# Reading an antibody interface with a DUF982 domain-containing protein

Target, a DUF982 domain-containing protein: MEGEGSAAEWSDELDCLRFPVPGHGAACAMHRLAFKALLSEAPSKERCLDYFHGNQASFLAAARSKIDRMNIPKNHSLHINSRDLRRASSAESAEGPARRCRVLDR

Starting antibody Fv, with heavy (HC) and light (LC) chains each numbered sequentially: VH: QVQLVQSGAEVKKPGASVKVSCKASGYSVKYAIIHWVRQAPGQGLEWMGRISLYSGYKKYAPRLQDRVTMTRDTSTSTVYMELSSLRSEDTAVYYCARDGGVAPSMAYWGQGTTVTVSS VL: DVVMTQSPLSLPVTLGQPASISCKSSQSLLNALLITLLNWFQQRPGQSPRRLIYEVSKRASGVPDRFSGSGSGTDFTLKISRVEAEDVGVYYCMQSFVPPYTFGQGTRLEIK

Here is the predicted structure of the unmutated complex.
């Protein structure tokens, strides 16, 4: 259920993964090459999509955190990278083991 | 409840192929990553590869990549592992395993499928 | 390929006593999110493997708290604080940092 509303799409033109952020009027994007550090192998479109879907909560948390931290206007797109994921993971995961994104529970 | 149900035992002759199925169910099964791991009698565990139910992306262990093929049927949430040119040393229990959705960790395992290759 | 080396390979233990299993990796398993991708599995006789521990120290759901994992860098340990009869089986560490994913050789735990 939640995954269907948060499903990522791929932009061949921009070579990036894009996903909606609940409560934000524009998409969050992550460039294919930004996945390189996360995958320990050459990133492909399919591998990036699979990684996103296996880690959706982390991506949504990272996007939300960056929107708040950078005061990104509601209808402006944003990019994230592995550092954004790390930042959100270390701060928010202190509440326990990895969990589904709390943003989706609103 | 996450569940992985595998097809039944197989007996094969050297040189044949075997195709084992693994039907997945449970939360987020659409996005499941399914691994195949085998275990020869009295031996340890050997990772054979993985396939995404969502994207169809596959990664095979280099030792087996010339003989293994993994496929999926998204409508039934089923993955298949086919091993060709069977030898006696391919006699093993073949397991499918699913990640828990956070990181690759093989959180859930099927019941195993015994494949016996005998001359 | 990342080599995972377990010791001991055979571990006879008296019921109620602690057990400790070492696992060493040939390289760091730390990813860009600062998560170390080291897992522990238990295989009881005649059964499928069961995940005990993931991310070095996180217990899987339904795993008793007498099981704990620790370690850093390339050195990891699985401990059982008090061995029970149902703990008989083979224990495997596994790295899931980089394909091909690789297991240790296994440690057979038996009751003396």
């Amino acid at each position: 259920m939640e995954g269907e509303g948060s499903a990522a799409e791929w932009s061949d033109e921009l070579d990036c993964l894009r996903f909606p952020v609940p409560g934000h009027g524009a998409a969050c994007a992550m460039h294919r090459l930004a996945f390189k550090a996360l995958l320990s192998e050459a990133p492909s479109k399919e591998r990036c999509l699979d990684y996103f879907h296996g880690n959706q909560a982390s991506f949504l948390a990272a996007a939300r955190s960056k929107i708040d931290r950078m005061n990104i206007p509601k209808n402006h797109s944003l990019h994230i990278n592995s550092r954004d994921l790390r930042r959100a993971s270390s701060a928010e995961s202190a509440e326990g083991p990895a969990r589904r994104c709390r943003v989706l529970d609103r | 409840q996450v569940q992985l149900v595998q097809s039944g035992a197989e007996v094969k002759k050297p040189g044949a192929s075997v195709k084992v199925s693994c039907k997945a169910s449970g939360y987020s099964v659409k996005y499941a990553i399914i691994h195949w791991v085998r275990q020869a009698p009295g031996q340890g565990l050997e990772w054979m590869g993985r396939i995404s139910l969502y994207s169809g992306y596959k990664k095979y262990a280099p030792r087996l990549q010339d003989r293994v093929t993994m496929t999926r049927d998204t409508s039934t949430s089923t993955v298949y592992m086919e091993l060709s040119s069977l030898r006696s040393e391919d006699t093993a229990v073949y397991y499918c395993a699913r990640d828990g959705g956070v990181a690759p960790s093989m959180a859930y395992w099927g019941q195993g499928t015994t494949v016996t290759v005998s001359s | 390929d990342v080599v995972m080396t377990q010791s001991p390979l055979s571990l006879p233990v008296t019921l109620g006593q602690p057990a400790s299993i070492s696992c060493k990796s040939s390289q760091s398993l730390l990813n860009a999110l600062l998560i170390t991708l080291l897992n522990w599995f238990q295989q009881r006789p005649g059964q499928s493997p069961r995940r005990l521990i993931y991310e070095v120290s996180k217990r899987a759901s339904g795993v008793p708290d007498r099981f704990s994992g620790s370690g850093s860098g390339t050195d990891f340990t699985l401990k059982i604080s008090r061995v029970e009869a149902e703990d008989v089986g083979v224990y495997y560490c596994m790295q899931s940092f980089v394909p091909p994913y690789t297991f240790g050789q296994g440690t057979r735990l038996e009751i003396k």

All structures and effects of sequence changes here are computed predictions, not measurements.

## Around target His53, Glu41 and Arg86

HC Tyr54 rests against target His53, and LC Leu34 against target Arg86. What follows from HC Y54G with LC L34D?

Prediction: The mutant ranks far worse than the start, which remains the current lead. No reliable pose emerges. Losing the ring against His53 is a plausible cost, though neither swap is tested alone.

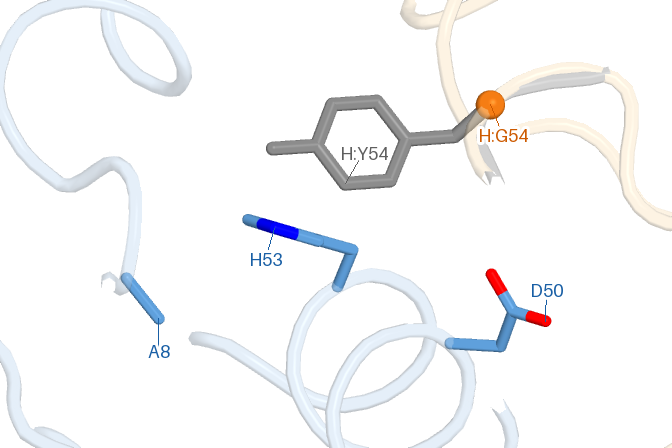
HC Y54G overlaid on the earlier pose, with the old residue gray, the new orange, and target Asp50 and His53 blue. These views use one predicted model apiece and draw its polar contacts as dashes; only those that persist from model to model count as bonds in the text.

HC Arg50 forms a salt bridge with target Glu41 but lies near the like charge of target Arg47, while HC Gly101 grazes target Gly54. How do HC R50K and HC G101Y fare?

Prediction: This pair ranks worse, and its placement is uncertain. Lysine may reach Glu41 less well, or tyrosine may crowd the loop.

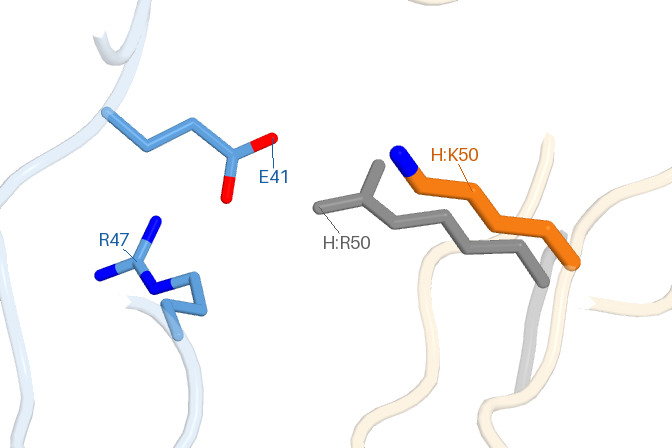
HC R50K with target Glu41 and Arg47.

HC Ser55 touches target Glu46 and hydrogen-bonds to target Asp50. What if HC S55T accompanies LC L34D, replacing the leucine against target Arg86?

Prediction: The mutant is predicted to bind more tightly and becomes the current lead. HC Thr55 keeps serine's contacts and also packs against Asp50, while LC Asp34 forms a salt bridge with Arg86. The extra methyl, the charge pairing or both may help. This also casts suspicion on HC Y54G in the first mutant.

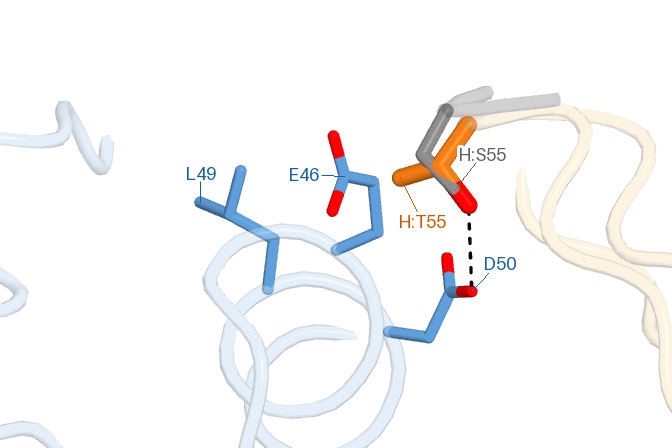
HC S55T with target Glu46, Leu49 and Asp50.

## The HC loops and CDR-L1

The backbone of HC Val102 hydrogen-bonds to target Gly54 and Asn55, whereas HC Met106 has no lasting target contact. What do HC V102G and HC M106I do in CDR-H3?

Prediction: Predicted binding is improved, and both swaps join the current lead. HC Gly102 keeps both bonds, and HC Ile106 still has no steady partner. The pose shifts, and HC Ile33 loses its packing against target Asp50. These contacts do not explain the gain.

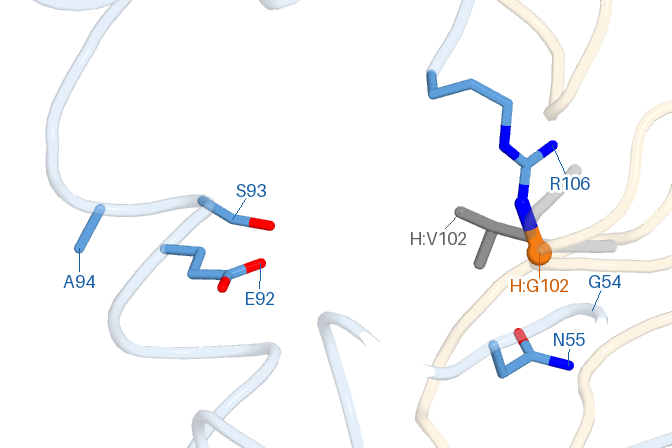
HC V102G with target Gly54 and Asn55.

LC Ala32 touches target Ala37 and makes a backbone hydrogen bond to target Arg86, while HC Gly101 skims target Gly54. Where do HC G101E and LC A32Y rank?

Prediction: They rank better, and both are carried forward. LC Tyr32 keeps alanine's contacts and adds packing against target Ser82 and Arg86; HC Glu101 still only skims Gly54. HC Ile33 regains target Asp50 and HC Thr55 reaches target Leu49, although HC Gly102 loses its bond to target Asn55. The broad ring seems the likelier contributor, but its effect is not isolated.

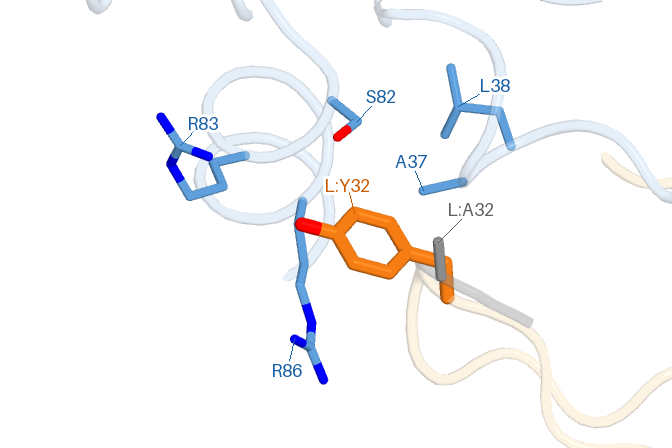
LC A32Y with target Ala37, Ser82 and Arg86.

HC Thr55 sits against target Glu46, Leu49 and Asp50, hydrogen-bonding to the last, and HC Gly102 shares a backbone bond with target Gly54. What comes of HC T55N with HC G102H?

Prediction: Predicted binding is sharply reduced, with no dependable pose. Asparagine lacks threonine's hydroxyl and methyl, and histidine may be too bulky where the backbones meet.

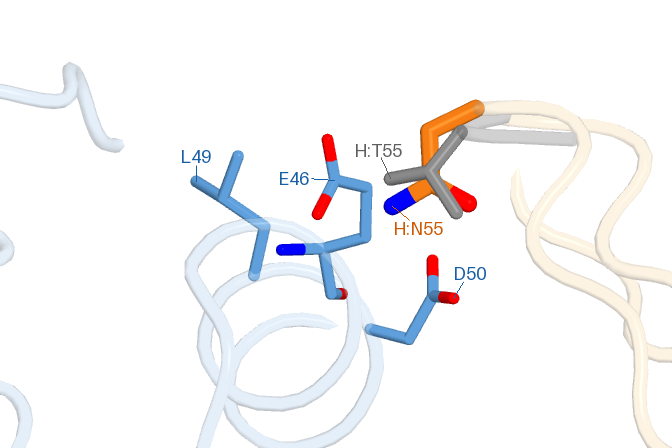
HC T55N overlaid on the earlier pose, with target Glu46, Leu49 and Asp50.

HC Lys30 has no steady partner, while LC Tyr32 covers target Ala37, Ser82 and Arg86. How does HC K30R with LC Y32L compare?

Prediction: It ranks far worse. In a different pose, HC Arg30 forms a salt bridge with target Glu2. LC Leu32 keeps the backbone bond to Arg86 but packs along target Ala37 to Ser40. The ring may have helped hold the earlier orientation, and a new salt bridge need not mean a better interface.

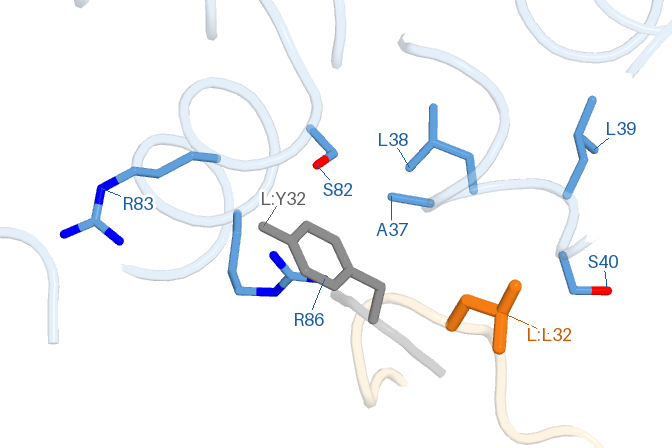
LC Y32L with target Ala37 to Ser40, Ser82 and Arg86.

Target Arg86 meets both the ring of LC Tyr32 and the charge of LC Asp34. What happens with LC Y32W and LC D34I?

Prediction: The mutant is expected to bind much more weakly and cannot be placed reliably. Isoleucine cannot form the salt bridge, and tryptophan may not fit tyrosine's space.

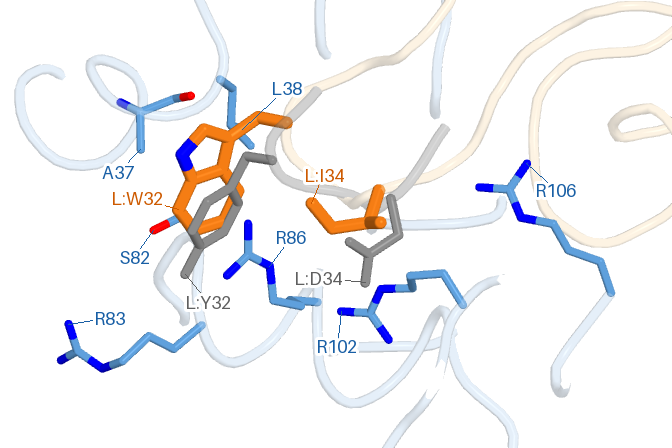
LC Y32W and LC D34I with target Ala37, Ser82 and Arg86.

## CDR-H2 and the LC loops

HC Arg50 pairs with target Glu41, while HC Tyr57 hydrogen-bonds to it and packs against target Glu41, Glu46 and Arg47. What is the effect of HC R50K with HC Y57I?

Prediction: The ranking is far worse. The pose shifts, HC Lys50 has no lasting contact, and HC Ile57 touches only Glu46. Losing both holds on Glu41 is a likely cause.

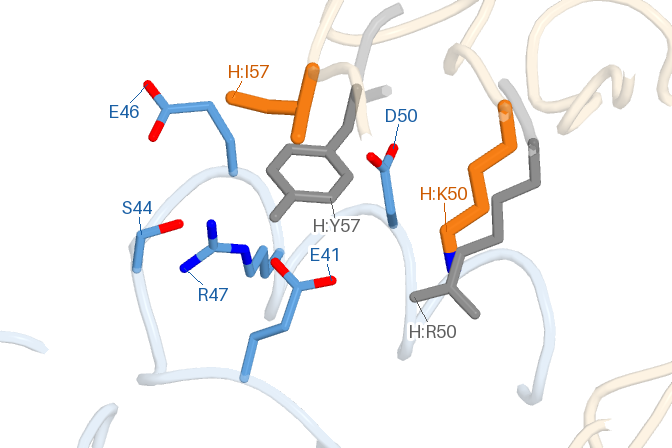
HC Y57I and HC R50K with target Glu41, Glu46 and Arg47.

HC Thr55 contacts target Glu46, Leu49 and Asp50, and LC Tyr32 contacts target Ala37, Ser82 and Arg86. What about HC T55S with LC Y32L?

Prediction: Much weaker binding is predicted, and the pose is unresolved. Removing a methyl and an aromatic ring probably thins the packing on two separate patches.

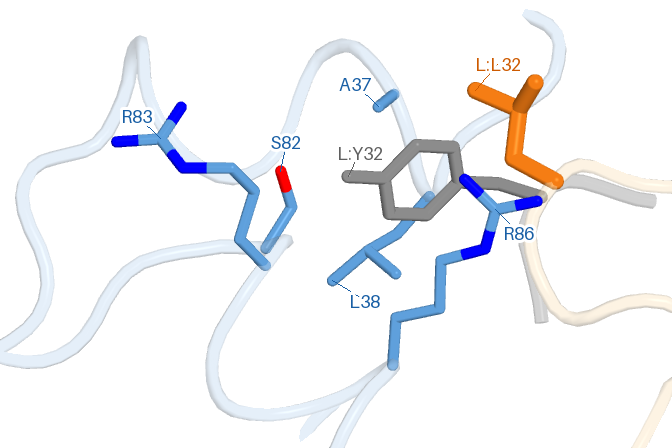
LC Y32L overlaid on the earlier pose, with target Ala37, Ser82 and Arg86.

HC Ser52 hydrogen-bonds to target Asp50, and HC Ala103 brushes target Asn55. How does the design respond to HC S52N and HC A103Q?

Prediction: It ranks worse. The antibody docks differently, with HC Asn52 bonding to target Gln56 and the backbone of target His53, and HC Gln103 grazing target Ser58 and Ser89. A short hydroxyl may suit Asp50 better than a longer amide.

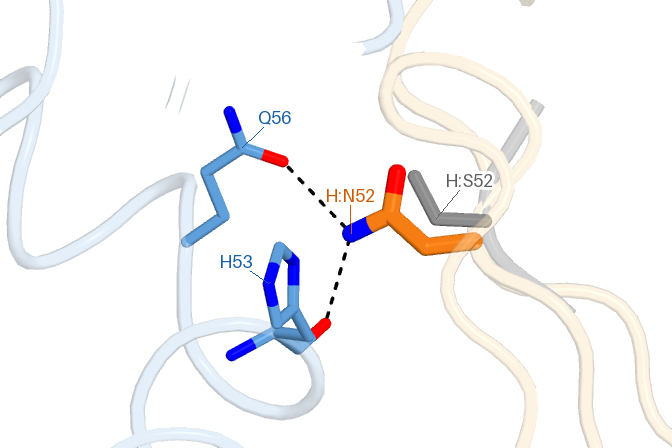
HC S52N with target His53 and Gln56, the earlier binder overlaid on the new pose.

LC Tyr32 packs against target Arg86, and LC Asp34 pairs with its charge. Where do LC Y32T and LC D34A leave the design?

Prediction: Predicted binding is greatly reduced, with no trustworthy pose. These smaller side chains presumably give up both ring packing and the salt bridge.

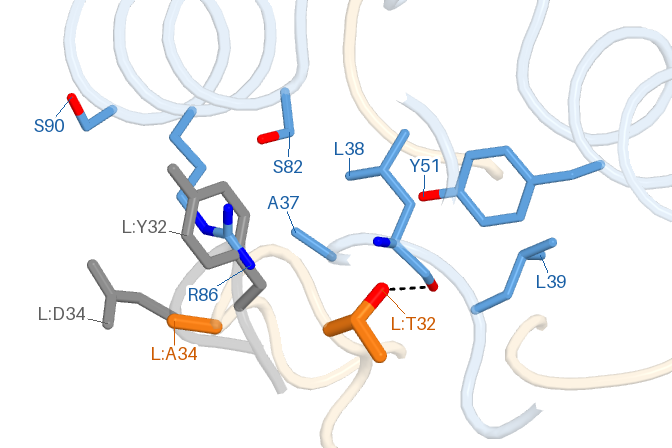
LC Y32T and LC D34A with target Ala37, Ser82 and Arg86.

HC Tyr57 spans target Glu41, Glu46 and Arg47, while LC Phe97 just reaches target Ser40. What results from HC Y57R with LC F97W?

Prediction: This mutant ranks far worse, and its contacts are uncertain. Arginine could complement the glutamates, but it may be repelled by Arg47. Tryptophan's bulk could also interfere.

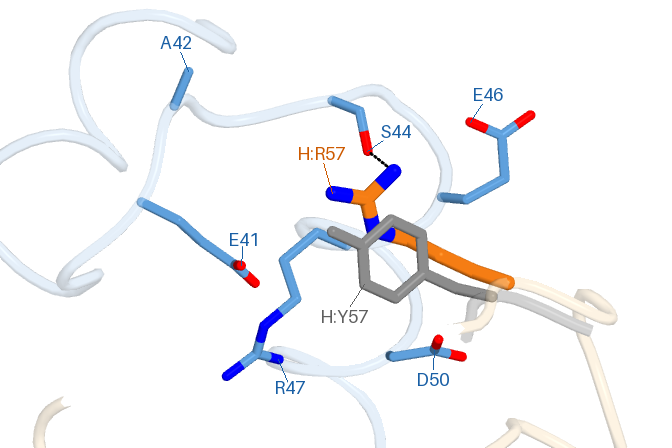
HC Y57R with target Glu41, Glu46 and Arg47.

LC Leu33 nestles among target Leu38, Leu85 and Arg86. What if LC L33W comes with HC Y57H, replacing the tyrosine bonded to target Glu41?

Prediction: The pair is predicted to bind far more weakly, without a settled pose. Tryptophan may overfill leucine's site, and histidine may fall short of Glu41.

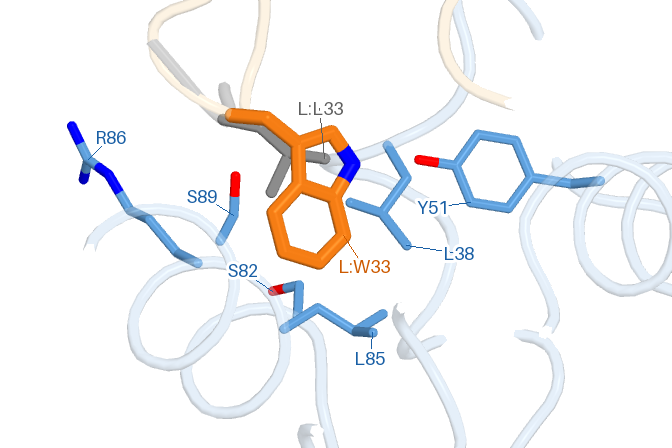
LC L33W overlaid on the earlier pose, with target Leu38, Leu85 and Arg86.

## Around target His53 and Leu38

HC Tyr31 leans on target His53, and LC Tyr32 on target Ala37, Ser82 and Arg86. How do HC Y31L and LC Y32A turn out?

Prediction: They rank far worse. In another pose, HC Leu31 meets target Pro22 and Leu60, while LC Ala32 touches target Leu38 and keeps the backbone bond to Arg86. One or both rings may help orient the antibody.

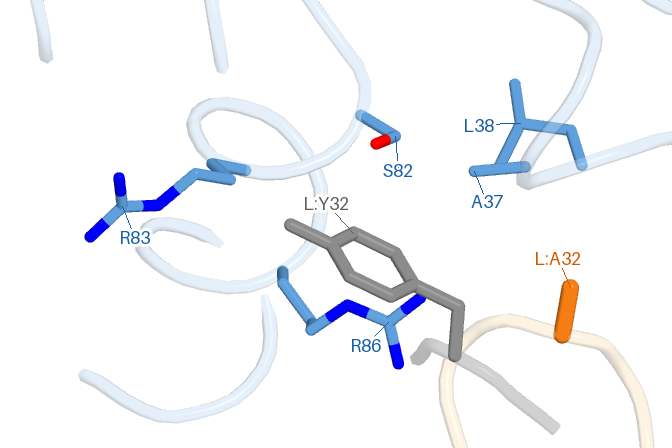
LC Y32A with target Ala37, Leu38 and Arg86.

HC Ala103 lightly touches target Asn55, and LC Leu33 lies against target Leu38, Leu85 and Arg86. What do HC A103L and LC L33I bring?

Prediction: Predicted binding drops steeply, and no clear pose is found. Isoleucine branches closer to the backbone and may fit poorly, or the added leucine may crowd CDR-H3.

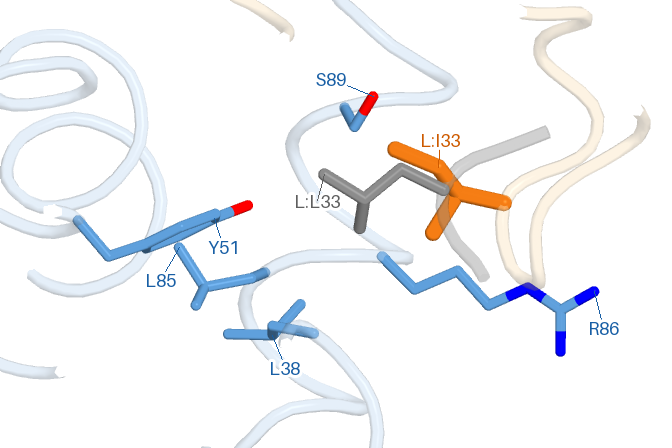
LC L33I overlaid on the earlier pose, with target Leu38, Leu85 and Arg86.

HC Tyr54 contacts target His53, and HC Tyr57 contacts target Glu41, Glu46 and Arg47. How does HC Y54V with HC Y57A rank?

Prediction: It falls far below the current lead and has no reliable pose. Small aliphatic side chains probably cannot replace the two rings' surface or the bond to Glu41.

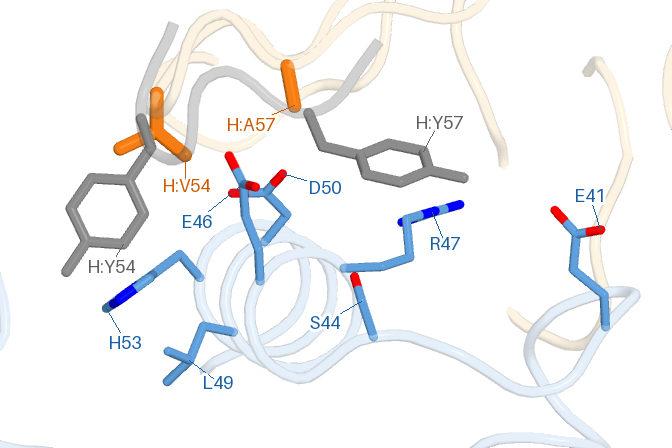
HC Y57A and HC Y54V with target Glu41, Glu46, Arg47 and His53.

## The whole interface

The best design ranks far better than the start, with a moderately confident predicted interface. It carries HC S55T, G101E, V102G and M106I, plus LC A32Y and L34D.

Its sequence: VH: QVQLVQSGAEVKKPGASVKVSCKASGYSVKYAIIHWVRQAPGQGLEWMGRISLYTGYKKYAPRLQDRVTMTRDTSTSTVYMELSSLRSEDTAVYYCARDGEGAPSIAYWGQGTTVTVSS VL: DVVMTQSPLSLPVTLGQPASISCKSSQSLLNYLDITLLNWFQQRPGQSPRRLIYEVSKRASGVPDRFSGSGSGTDFTLKISRVEAEDVGVYYCMQSFVPPYTFGQGTRLEIK

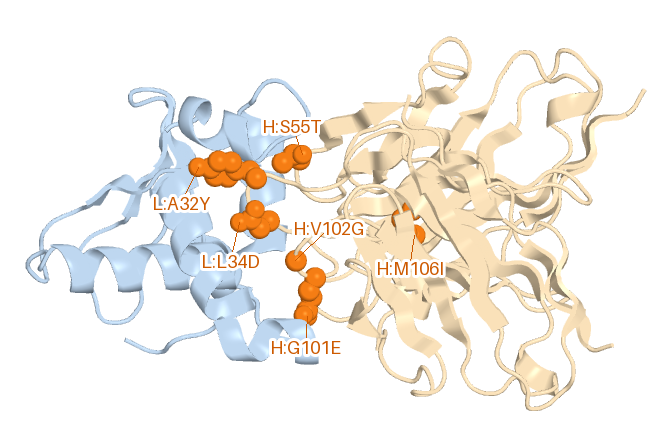
The final complex, with the target pale blue, the binder pale orange and side chains that differ from the start as orange spheres.

The predictions favor surrounding target Arg86 with a tyrosine ring at LC 32, a leucine at LC 33 that also meets target Leu38 and Leu85, and an acidic side chain at LC 34. At target Asp50 they favor the small hydroxyl-bearing HC Ser52 and HC Thr55, and at target Glu41 the charge of HC Arg50 and the phenol of HC Tyr57. Rings at HC 31 and 54 cover target His53, while glycine appears to suit the backbone contact at HC 102.

Because the swaps come in pairs, these individual preferences remain inferences. Overall, the predictions argue against removing the interface tyrosines, giving up either salt bridge, or adding bulk at LC 33 or HC 102 and 103.